User: The target is Enterocin A Immunity from an unclassified Lachnospiraceae, possibly just one domain of it.

Target sequence: MNKFKKDTLLPILYDLALDETTQEDERKIIIDAKNRLETGEDFLTTVSKLKGGLMIVSADHILTENVLKLYSELLRQYPKRDIFGLPGGFIV

Starting nanobody: EVQLVESGGGLVQAGGSLRLSCVASGIIYNNNILAWYRQPPGNERDWVATIQGDLPVYADSVKGRFTVSRDNAKNTLYLQMNSLEPEDTATYYCWDANRDIWGQGTLVTVSS

This is the structural model for those sequences.
């Protein structure tokens, strides 16, 4: 899957927000991210908040299939960065 | 520190099957998100399948041929690969999304 950008992520968020199978707590996180992108918030900041929201939901229950697909790919494409900008974290 | 170790790779003829295993050195919880990725020779790492609890999701290219599963009692993730094609040739990696750790990979070669 190609790396997400605003123009490729926003349609996905829109579709998930409208999908009847999306759970209510997932939908709230997805709509928040969609609205942030639409109002011009920084893309990487929005991805970070989307990942954080979905992490909280995933710790509580099993995600819906399409949300799990999105979350899995977000984690792969945008891993946590350490204080020196490296994936996977480096803590001194 | 949790480590992941893949096994089960090898040389197989087209149309054949292989089962890959990924053993974790620590506890895998039911809500953990685990995945298989593969890296074909000279290409980028591609997503294959993800599982959380008993919910699997698959890339379109493997759907119907591959099955991801887990055995939490053994801290093990599996990938059953059926109807293998030469295009499935790759190094296969397991990934624990929650810990952001990867295994070292196991090579699968599918010959025609």
């Amino acid at each position: 899957m190609n790396k997400f950008k605003k123009d490729t992520l926003l349609p996905i968020l829109y579709d998930l927000a409208l999908d009847e199978t999306t759970q209510e707590d997932e939908r709230k996180i997805i709509i928040d991210a969609k609205n942030r992108l639409e109002t011009g918030e920084d893309f990487l900041t929005t991805v970070s908040k989307l990942k954080g929201g979905l992490m909280i939901v995933s710790a509580d229950h099993i995600l819906t299939e399409n949300v799990l697909k999105l979350y899995s790919e977000l984690l792969r494409q945008y891993p946590k960065r350490d204080i020196f900008g490296l994936p996977g974290g480096f803590i001194v | 520190e949790v480590q992941l170790v893949e096994s089960g790779g090898g040389l197989v003829q087209a149309g054949g099957s292989l089962r890959l295993s990924c053993v974790a050195s620590g506890i895998i919880y039911n809500n953990n998100i685990l995945a298989w990725y593969r890296q074909p020779p000279g290409n980028e790492r591609d997503w294959v399948a993800t599982i959380q609890g008993d919910l699997p999701v698959y890339a379109d290219s493997v759907k119907g041929r591959f099955t991801v599963s887990r055995d939490n009692a053994k801290n093990t993730l599996y990938l059953q690969m059926n109807s293998l094609e030469p295009e499935d040739t790759a190094t296969y990696y397991c990934w624990d999304a929650n810990r952001d750790i990867w295994g070292q990979g196991t090579l699968v070669t599918v010959s025609s």

How does this design sit?

Expert: Nothing here is measured in a lab: the structures are predicted, and each effect is judged from the computed interface. Numbering runs sequentially along each chain, without an antibody scheme.

The nanobody covers a mostly helical surface. In CDR2, Gln52 hydrogen bonds to the backbone of target Ser58 and Leu63, Thr50 hydrogen bonds to Ser72, and both join Leu55 and Val57 around target Leu68. In CDR1, Asn31 bonds to the backbone of target Ala59, while Ile33 meets Leu68 and Tyr71. Framework Trp47 rests on target Lys69, framework Tyr37 on Arg76, and CDR3 Trp95 on Leu75 and Arg76.

User: What happens with Ile33Asn in CDR1 and Gly53Ser in CDR2?

Expert: The variant ranks far worse than the start, with no reliable pose. Ile33 lies against target Leu68 and Tyr71, where a polar amide is probably a poor fit, while Gly53 only grazes Ile62. Either substitution could be responsible.

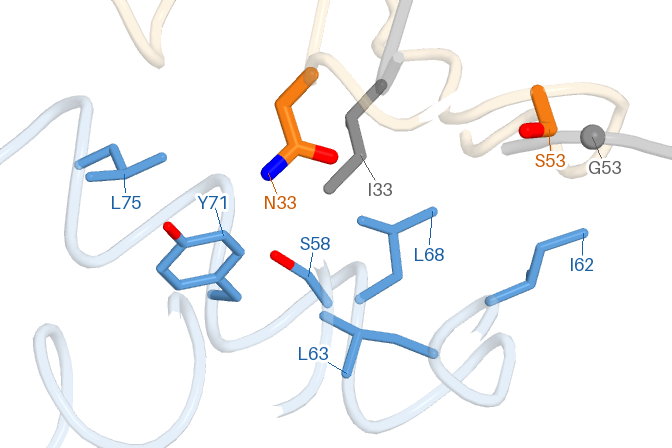
Ile33Asn and Gly53Ser near target Ile62, Leu68 and Tyr71, with old side chains gray, new ones orange and target residues blue. Each close-up shows one of several predicted models, with close polar atoms joined by dashes; only those that persist from model to model count as bonds in the text.

User: And Val57Gly in CDR2?

Expert: Computed binding drops sharply. Val57 touches target Glu65, Leu68 and Lys69, whereas glycine holds no lasting contact. Nonpolar bulk here seems to matter, so the starting design stays.

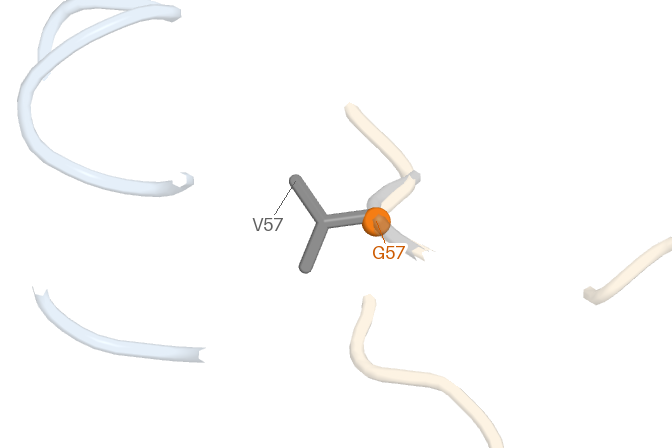
Val57Gly, with the old binder overlaid on the new pose.

User: What about Leu55Val, in the same loop?

Expert: It ranks better and becomes the best design so far. Valine is shorter but still reaches target Ile62, Glu65 and Leu68, just as leucine does, so the contacts don't explain the gain.

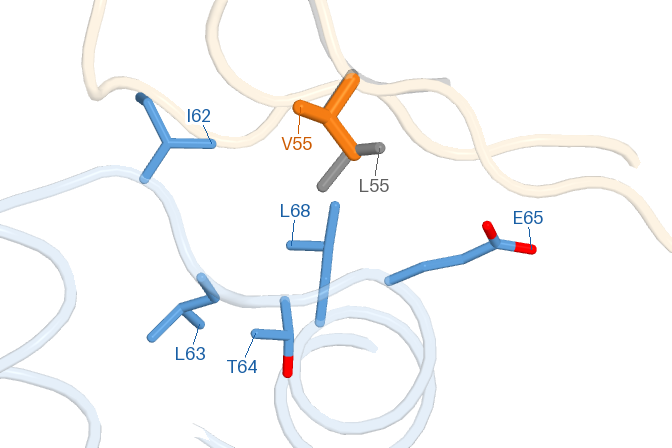
Leu55Val near target Ile62, Glu65 and Leu68.

User: With Val55 in place, what does Gln52Leu do?

Expert: It is predicted to bind far worse, and its placement becomes uncertain. Gln52 lies against target Ile62 and Leu68 while bonding to the backbone of Ser58 and Leu63. Leucine could supply packing, but its side chain cannot hydrogen bond, a likely cause.

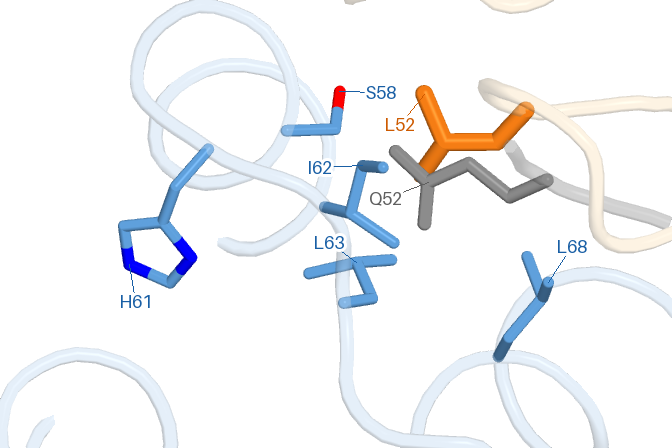
Gln52Leu near target Ser58, Ile62, Leu63 and Leu68.

User: How do Asn30Val and Asn31Gln fare in CDR1?

Expert: Computed binding goes down. Position 30 skims target Ile62 either way. The longer Gln31 leans on Ala59 without Asn31's bond to its backbone, and binder Thr50 loses its bond to Ser72. Those losses may contribute, though the substitutions can't be separated.

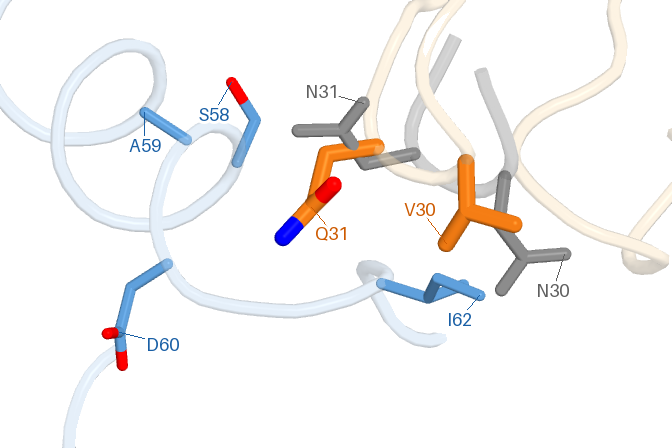
Asn30Val and Asn31Gln near target Ala59 and Ile62.

User: And Ile33Trp with Pro56Thr in CDR2?

Expert: This pair is computed to be strongly unfavorable, leaving no dependable pose. Tryptophan may be too large for Ile33's place against target Tyr71. Pro56 only brushes Glu65, though threonine could alter the loop's shape.

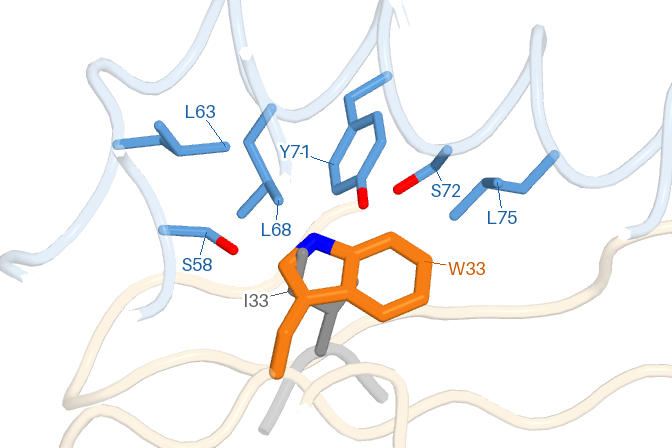
Ile33Trp near target Leu68, Tyr71 and Leu75.

User: What about Ile33Thr with Trp95Val in CDR3?

Expert: The variant ranks worse. Thr33 gives up target Tyr71 and just grazes Ser58, while Val95 loses tryptophan's hold on Leu75. The nanobody shifts, gaining hydrogen bonds from Tyr37 and Ala97 and a salt bridge from Glu44 to target Arg76, but losing Thr50's bond to Ser72 and Gln52's to Ser58. The new polar contacts apparently don't compensate.

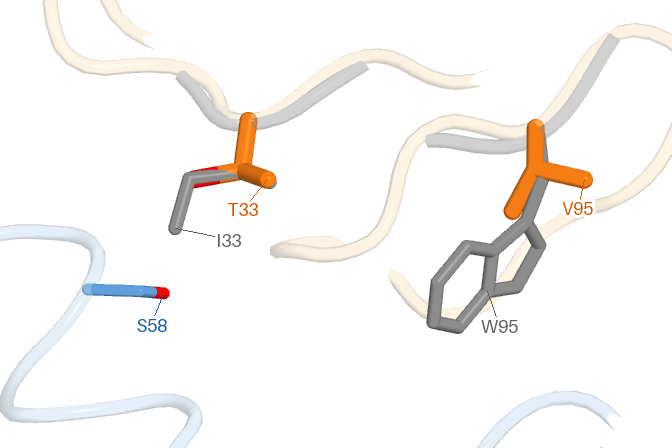
Ile33Thr and Trp95Val near target Ser58, with the old binder overlaid on the new pose.

User: What do Ile51Trp and Gly53Leu do in CDR2?

Expert: Computed binding falls steeply, and no trustworthy pose emerges. Ile51 has no stable target contact and Gly53 hardly meets Ile62, so lost contacts explain little. Extra bulk on either side of Gln52 may distort the loop.

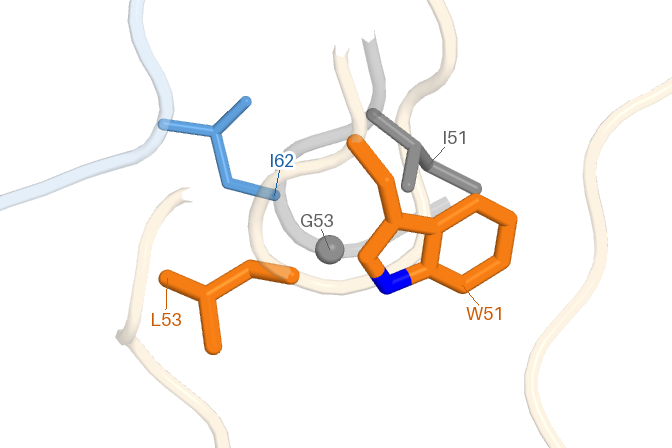
Ile51Trp and Gly53Leu near target Ile62.

User: And Thr50Ile with Gln52Arg?

Expert: That variant is predicted to bind far worse, with its position unresolved. Isoleucine lacks the hydroxyl that Thr50 offers target Ser72. Arginine is long and charged, and probably cannot reproduce Gln52's fit to the backbone of Ser58 and Leu63. The pair leaves their shares unclear.

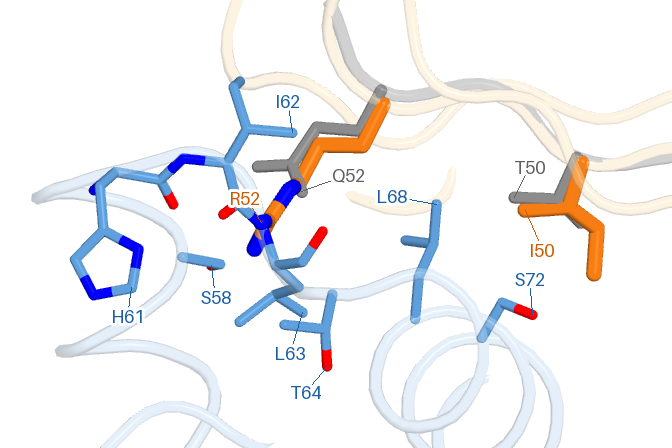
Thr50Ile and Gln52Arg near target Ser58, Leu63 and Ser72, overlaid on the earlier design's pose.

User: What if Thr50Ile comes with Ile33Leu?

Expert: It ranks worse than the best design so far. Leu33 keeps the contact with target Tyr71. Ile50 touches Ser72 without threonine's hydrogen bond or its contact with Leu68, and binder Val55 loses Ile62. Altered side-chain shapes may loosen the fit, but neither substitution is isolated.

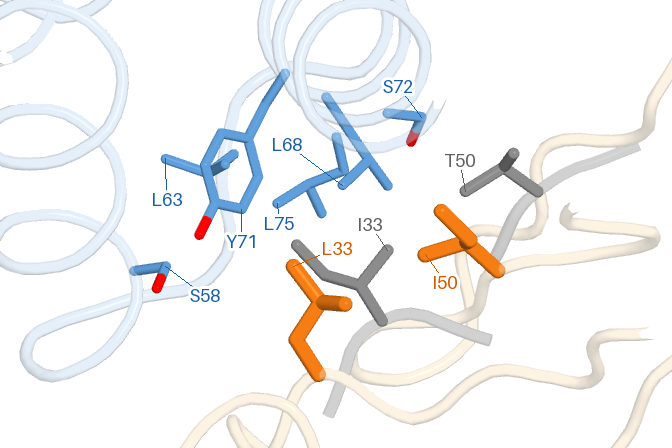
Ile33Leu and Thr50Ile near target Leu68, Tyr71 and Ser72.

User: How about Gly53Val and Pro56Asp?

Expert: They are computed to be highly unfavorable, and the pose is undetermined. The original residues only skim target Ile62 and Glu65, respectively. Valine may restrict a turn that needs glycine, or aspartate may repel Glu65.

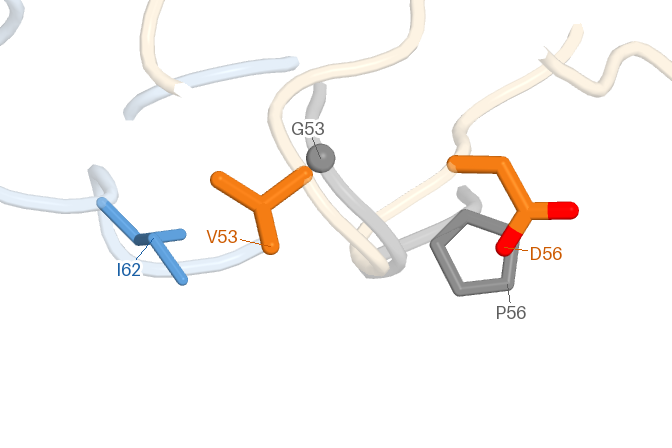
Gly53Val and Pro56Asp near target Ile62.

User: And Thr50Pro with Val55Leu?

Expert: Computed binding goes down. Pro50 touches target Ser72 but cannot keep the side-chain hydrogen bond, and both positions lose Leu68, though Leu55 retains Ile62 and Glu65. Framework Asp46 and Trp47 pick up target Met1, and Trp102 picks up Arg76, apparently too little to offset the thinner cover on Leu68.

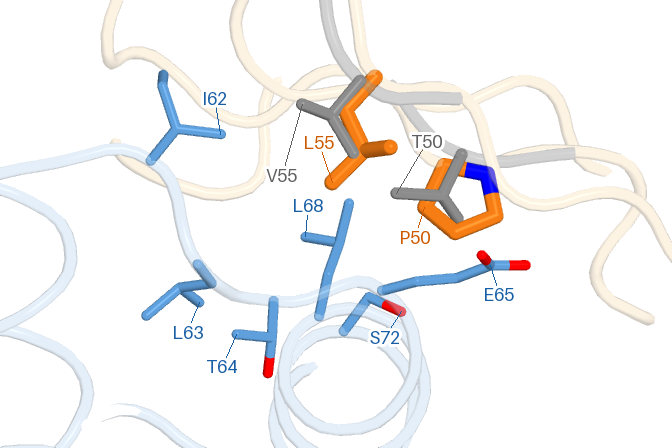
Thr50Pro and Val55Leu near target Ile62, Glu65, Leu68 and Ser72.

User: What does Asn31Leu do alone?

Expert: It ranks about the same, so it isn't kept. Leucine trades the hydrogen bond to target Ala59's backbone for contact with Asp60, His61 and Ile62. Packing seems able to stand in for that bond.

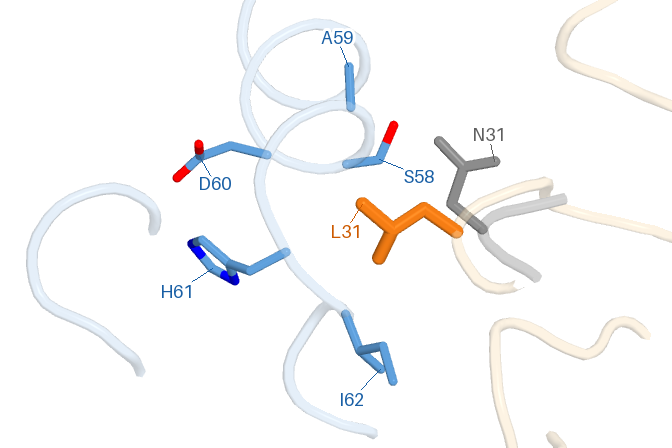
Asn31Leu near target Ala59, Asp60, His61 and Ile62.

User: And Pro56Gly alone?

Expert: Computed binding is essentially unchanged, and Pro56 stays. Its faint contact with target Glu65 disappears, suggesting that neither this contact nor proline's rigidity is essential.

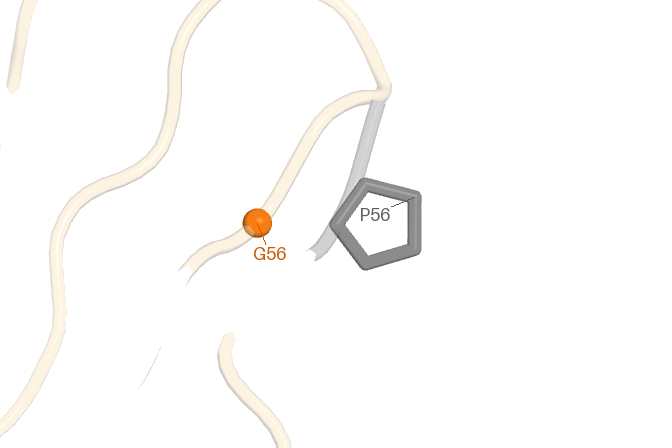
Pro56Gly, with no target residue close enough to draw.

User: What about Ala97Gly and Asp100Lys in CDR3?

Expert: The variant is predicted to bind worse. Asp100 forms a salt bridge with target Arg81, whereas Lys100 sits near the like-charged Lys80, a plausible penalty. Ala97 has no regular contact, and Gly97 merely grazes Met55. Binder Arg45 gains target Leu86 and Phe90, and Trp102 also meets Phe90, without rescuing the pair.

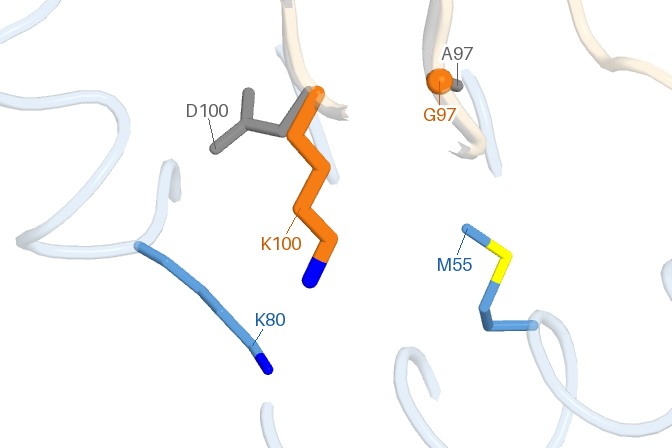
Ala97Gly and Asp100Lys near target Met55 and Lys80, with the old binder overlaid on the new pose.

User: How does Gln52Glu fare?

Expert: It ranks far worse, with no credible pose. Glutamate has nearly glutamine's shape, but is charged and lacks the amide hydrogens that can bond to backbone carbonyls. As with leucine, the inference is that target Ser58 and Leu63 need a suitable hydrogen-bonding partner.

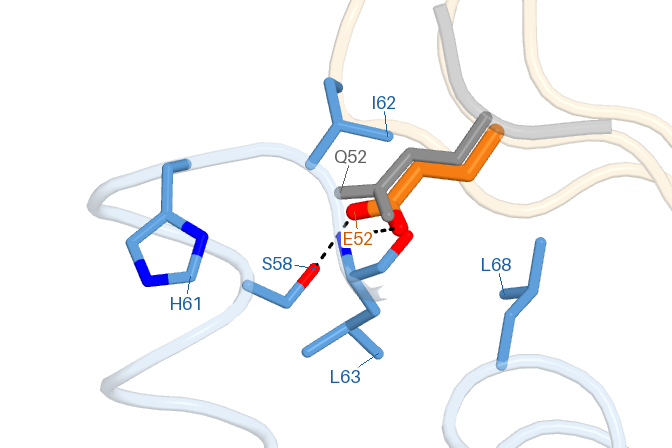
Gln52Glu near target Ser58, Ile62, Leu63 and Leu68.

User: And Thr50Ile with Val57Ile?

Expert: Computed binding goes up, making this the best design so far. Ile50 forgoes the hydrogen bond but touches target Leu68 and Ser72. Val57 reaches only Glu65 in the preceding best, while Ile57 spans Glu65, Leu68 and Lys69. Binder Asp46 also bonds to Met1's backbone, Trp95 gains Ser72 and Trp102 gains Arg76. Fuller nonpolar cover of the helix probably helps. Thr50Ile also appears in lower-ranking pairs, so the credit goes to this combination.

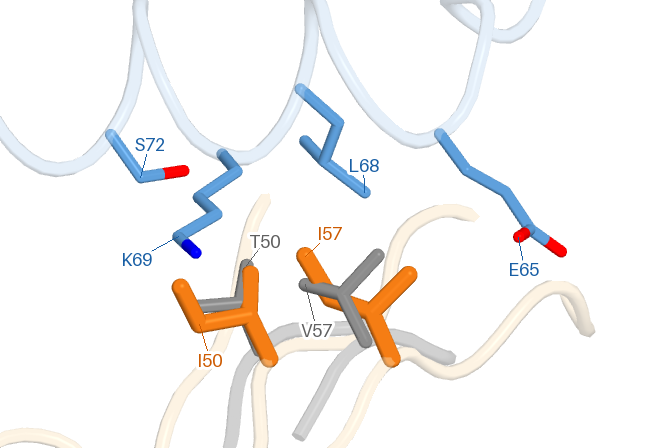
Thr50Ile and Val57Ile near target Glu65, Leu68, Lys69 and Ser72.

User: From there, what do Ile57Val and Ala97Arg do?

Expert: They are computed to be very unfavorable. Val57 keeps target Leu68 and Lys69 but loses Glu65. Ala97 hardly reaches Leu75, whereas arginine lies against it and hydrogen bonds to Tyr71. The pose shifts: binder Trp47 gains Arg76, but Tyr37 loses Glu73 and Arg76, Asp46 loses Met1, and Lys63 nears the like-charged target Lys69. That rearrangement may cost more than arginine adds.

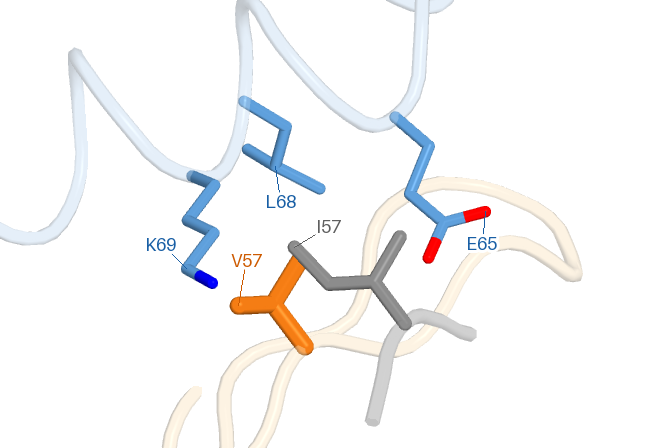
Ile57Val near target Glu65, Leu68 and Lys69.

User: What about Asn32Asp in CDR1 with Val55Leu?

Expert: The pair ranks better and is carried forward. Position 32 has no persistent target contact either way. Val55 now touches only target Ile62, while Leu55 adds Glu65, and binder Asn31 gains a bond to Ser58's backbone. Since valine ranks better earlier, either leucine suits the new surroundings or Asp32 helps indirectly.

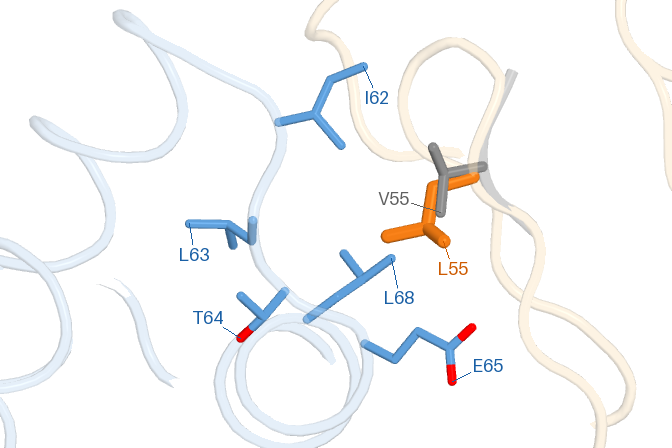
Val55Leu near target Ile62, Glu65 and Leu68.

User: Which design is best overall?

Expert: That one, which ranks far better than the start and has a confidently predicted interface. It carries Asn32Asp, Thr50Ile and Val57Ile, with position 55 back to leucine.

Final sequence: EVQLVESGGGLVQAGGSLRLSCVASGIIYNNDILAWYRQPPGNERDWVAIIQGDLPIYADSVKGRFTVSRDNAKNTLYLQMNSLEPEDTATYYCWDANRDIWGQGTLVTVSS

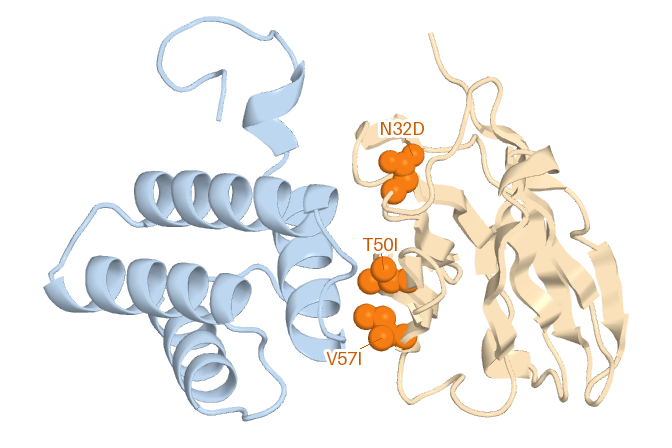
The final complex, target pale blue and binder pale orange, with side chains that differ from the start as orange spheres.

User: So what does this target want from a binder?

Expert: The predictions favor a neutral amide anchor beside close nonpolar packing. Gln52 is the anchor, bonding to the backbone of target Ser58 and Leu63. Binder Ile50 and Ile57 together cover the helix around Leu68, with leucine or valine at 55 against Ile62, depending on context. Ile33 meets target Tyr71, and the aromatic Tyr37, Trp47, Trp95 and Trp102 line the stretch from Lys69 to Arg76. Binder positions 31 and 56 look more forgiving, accepting leucine and glycine respectively.

The clearest things to avoid are replacing Gln52 and stripping the side chain from 57. On the weaker evidence of paired substitutions, the predictions also favor keeping Ile33, Gly53 and Trp95, and avoiding proline at 50, arginine at 97 and lysine at 100.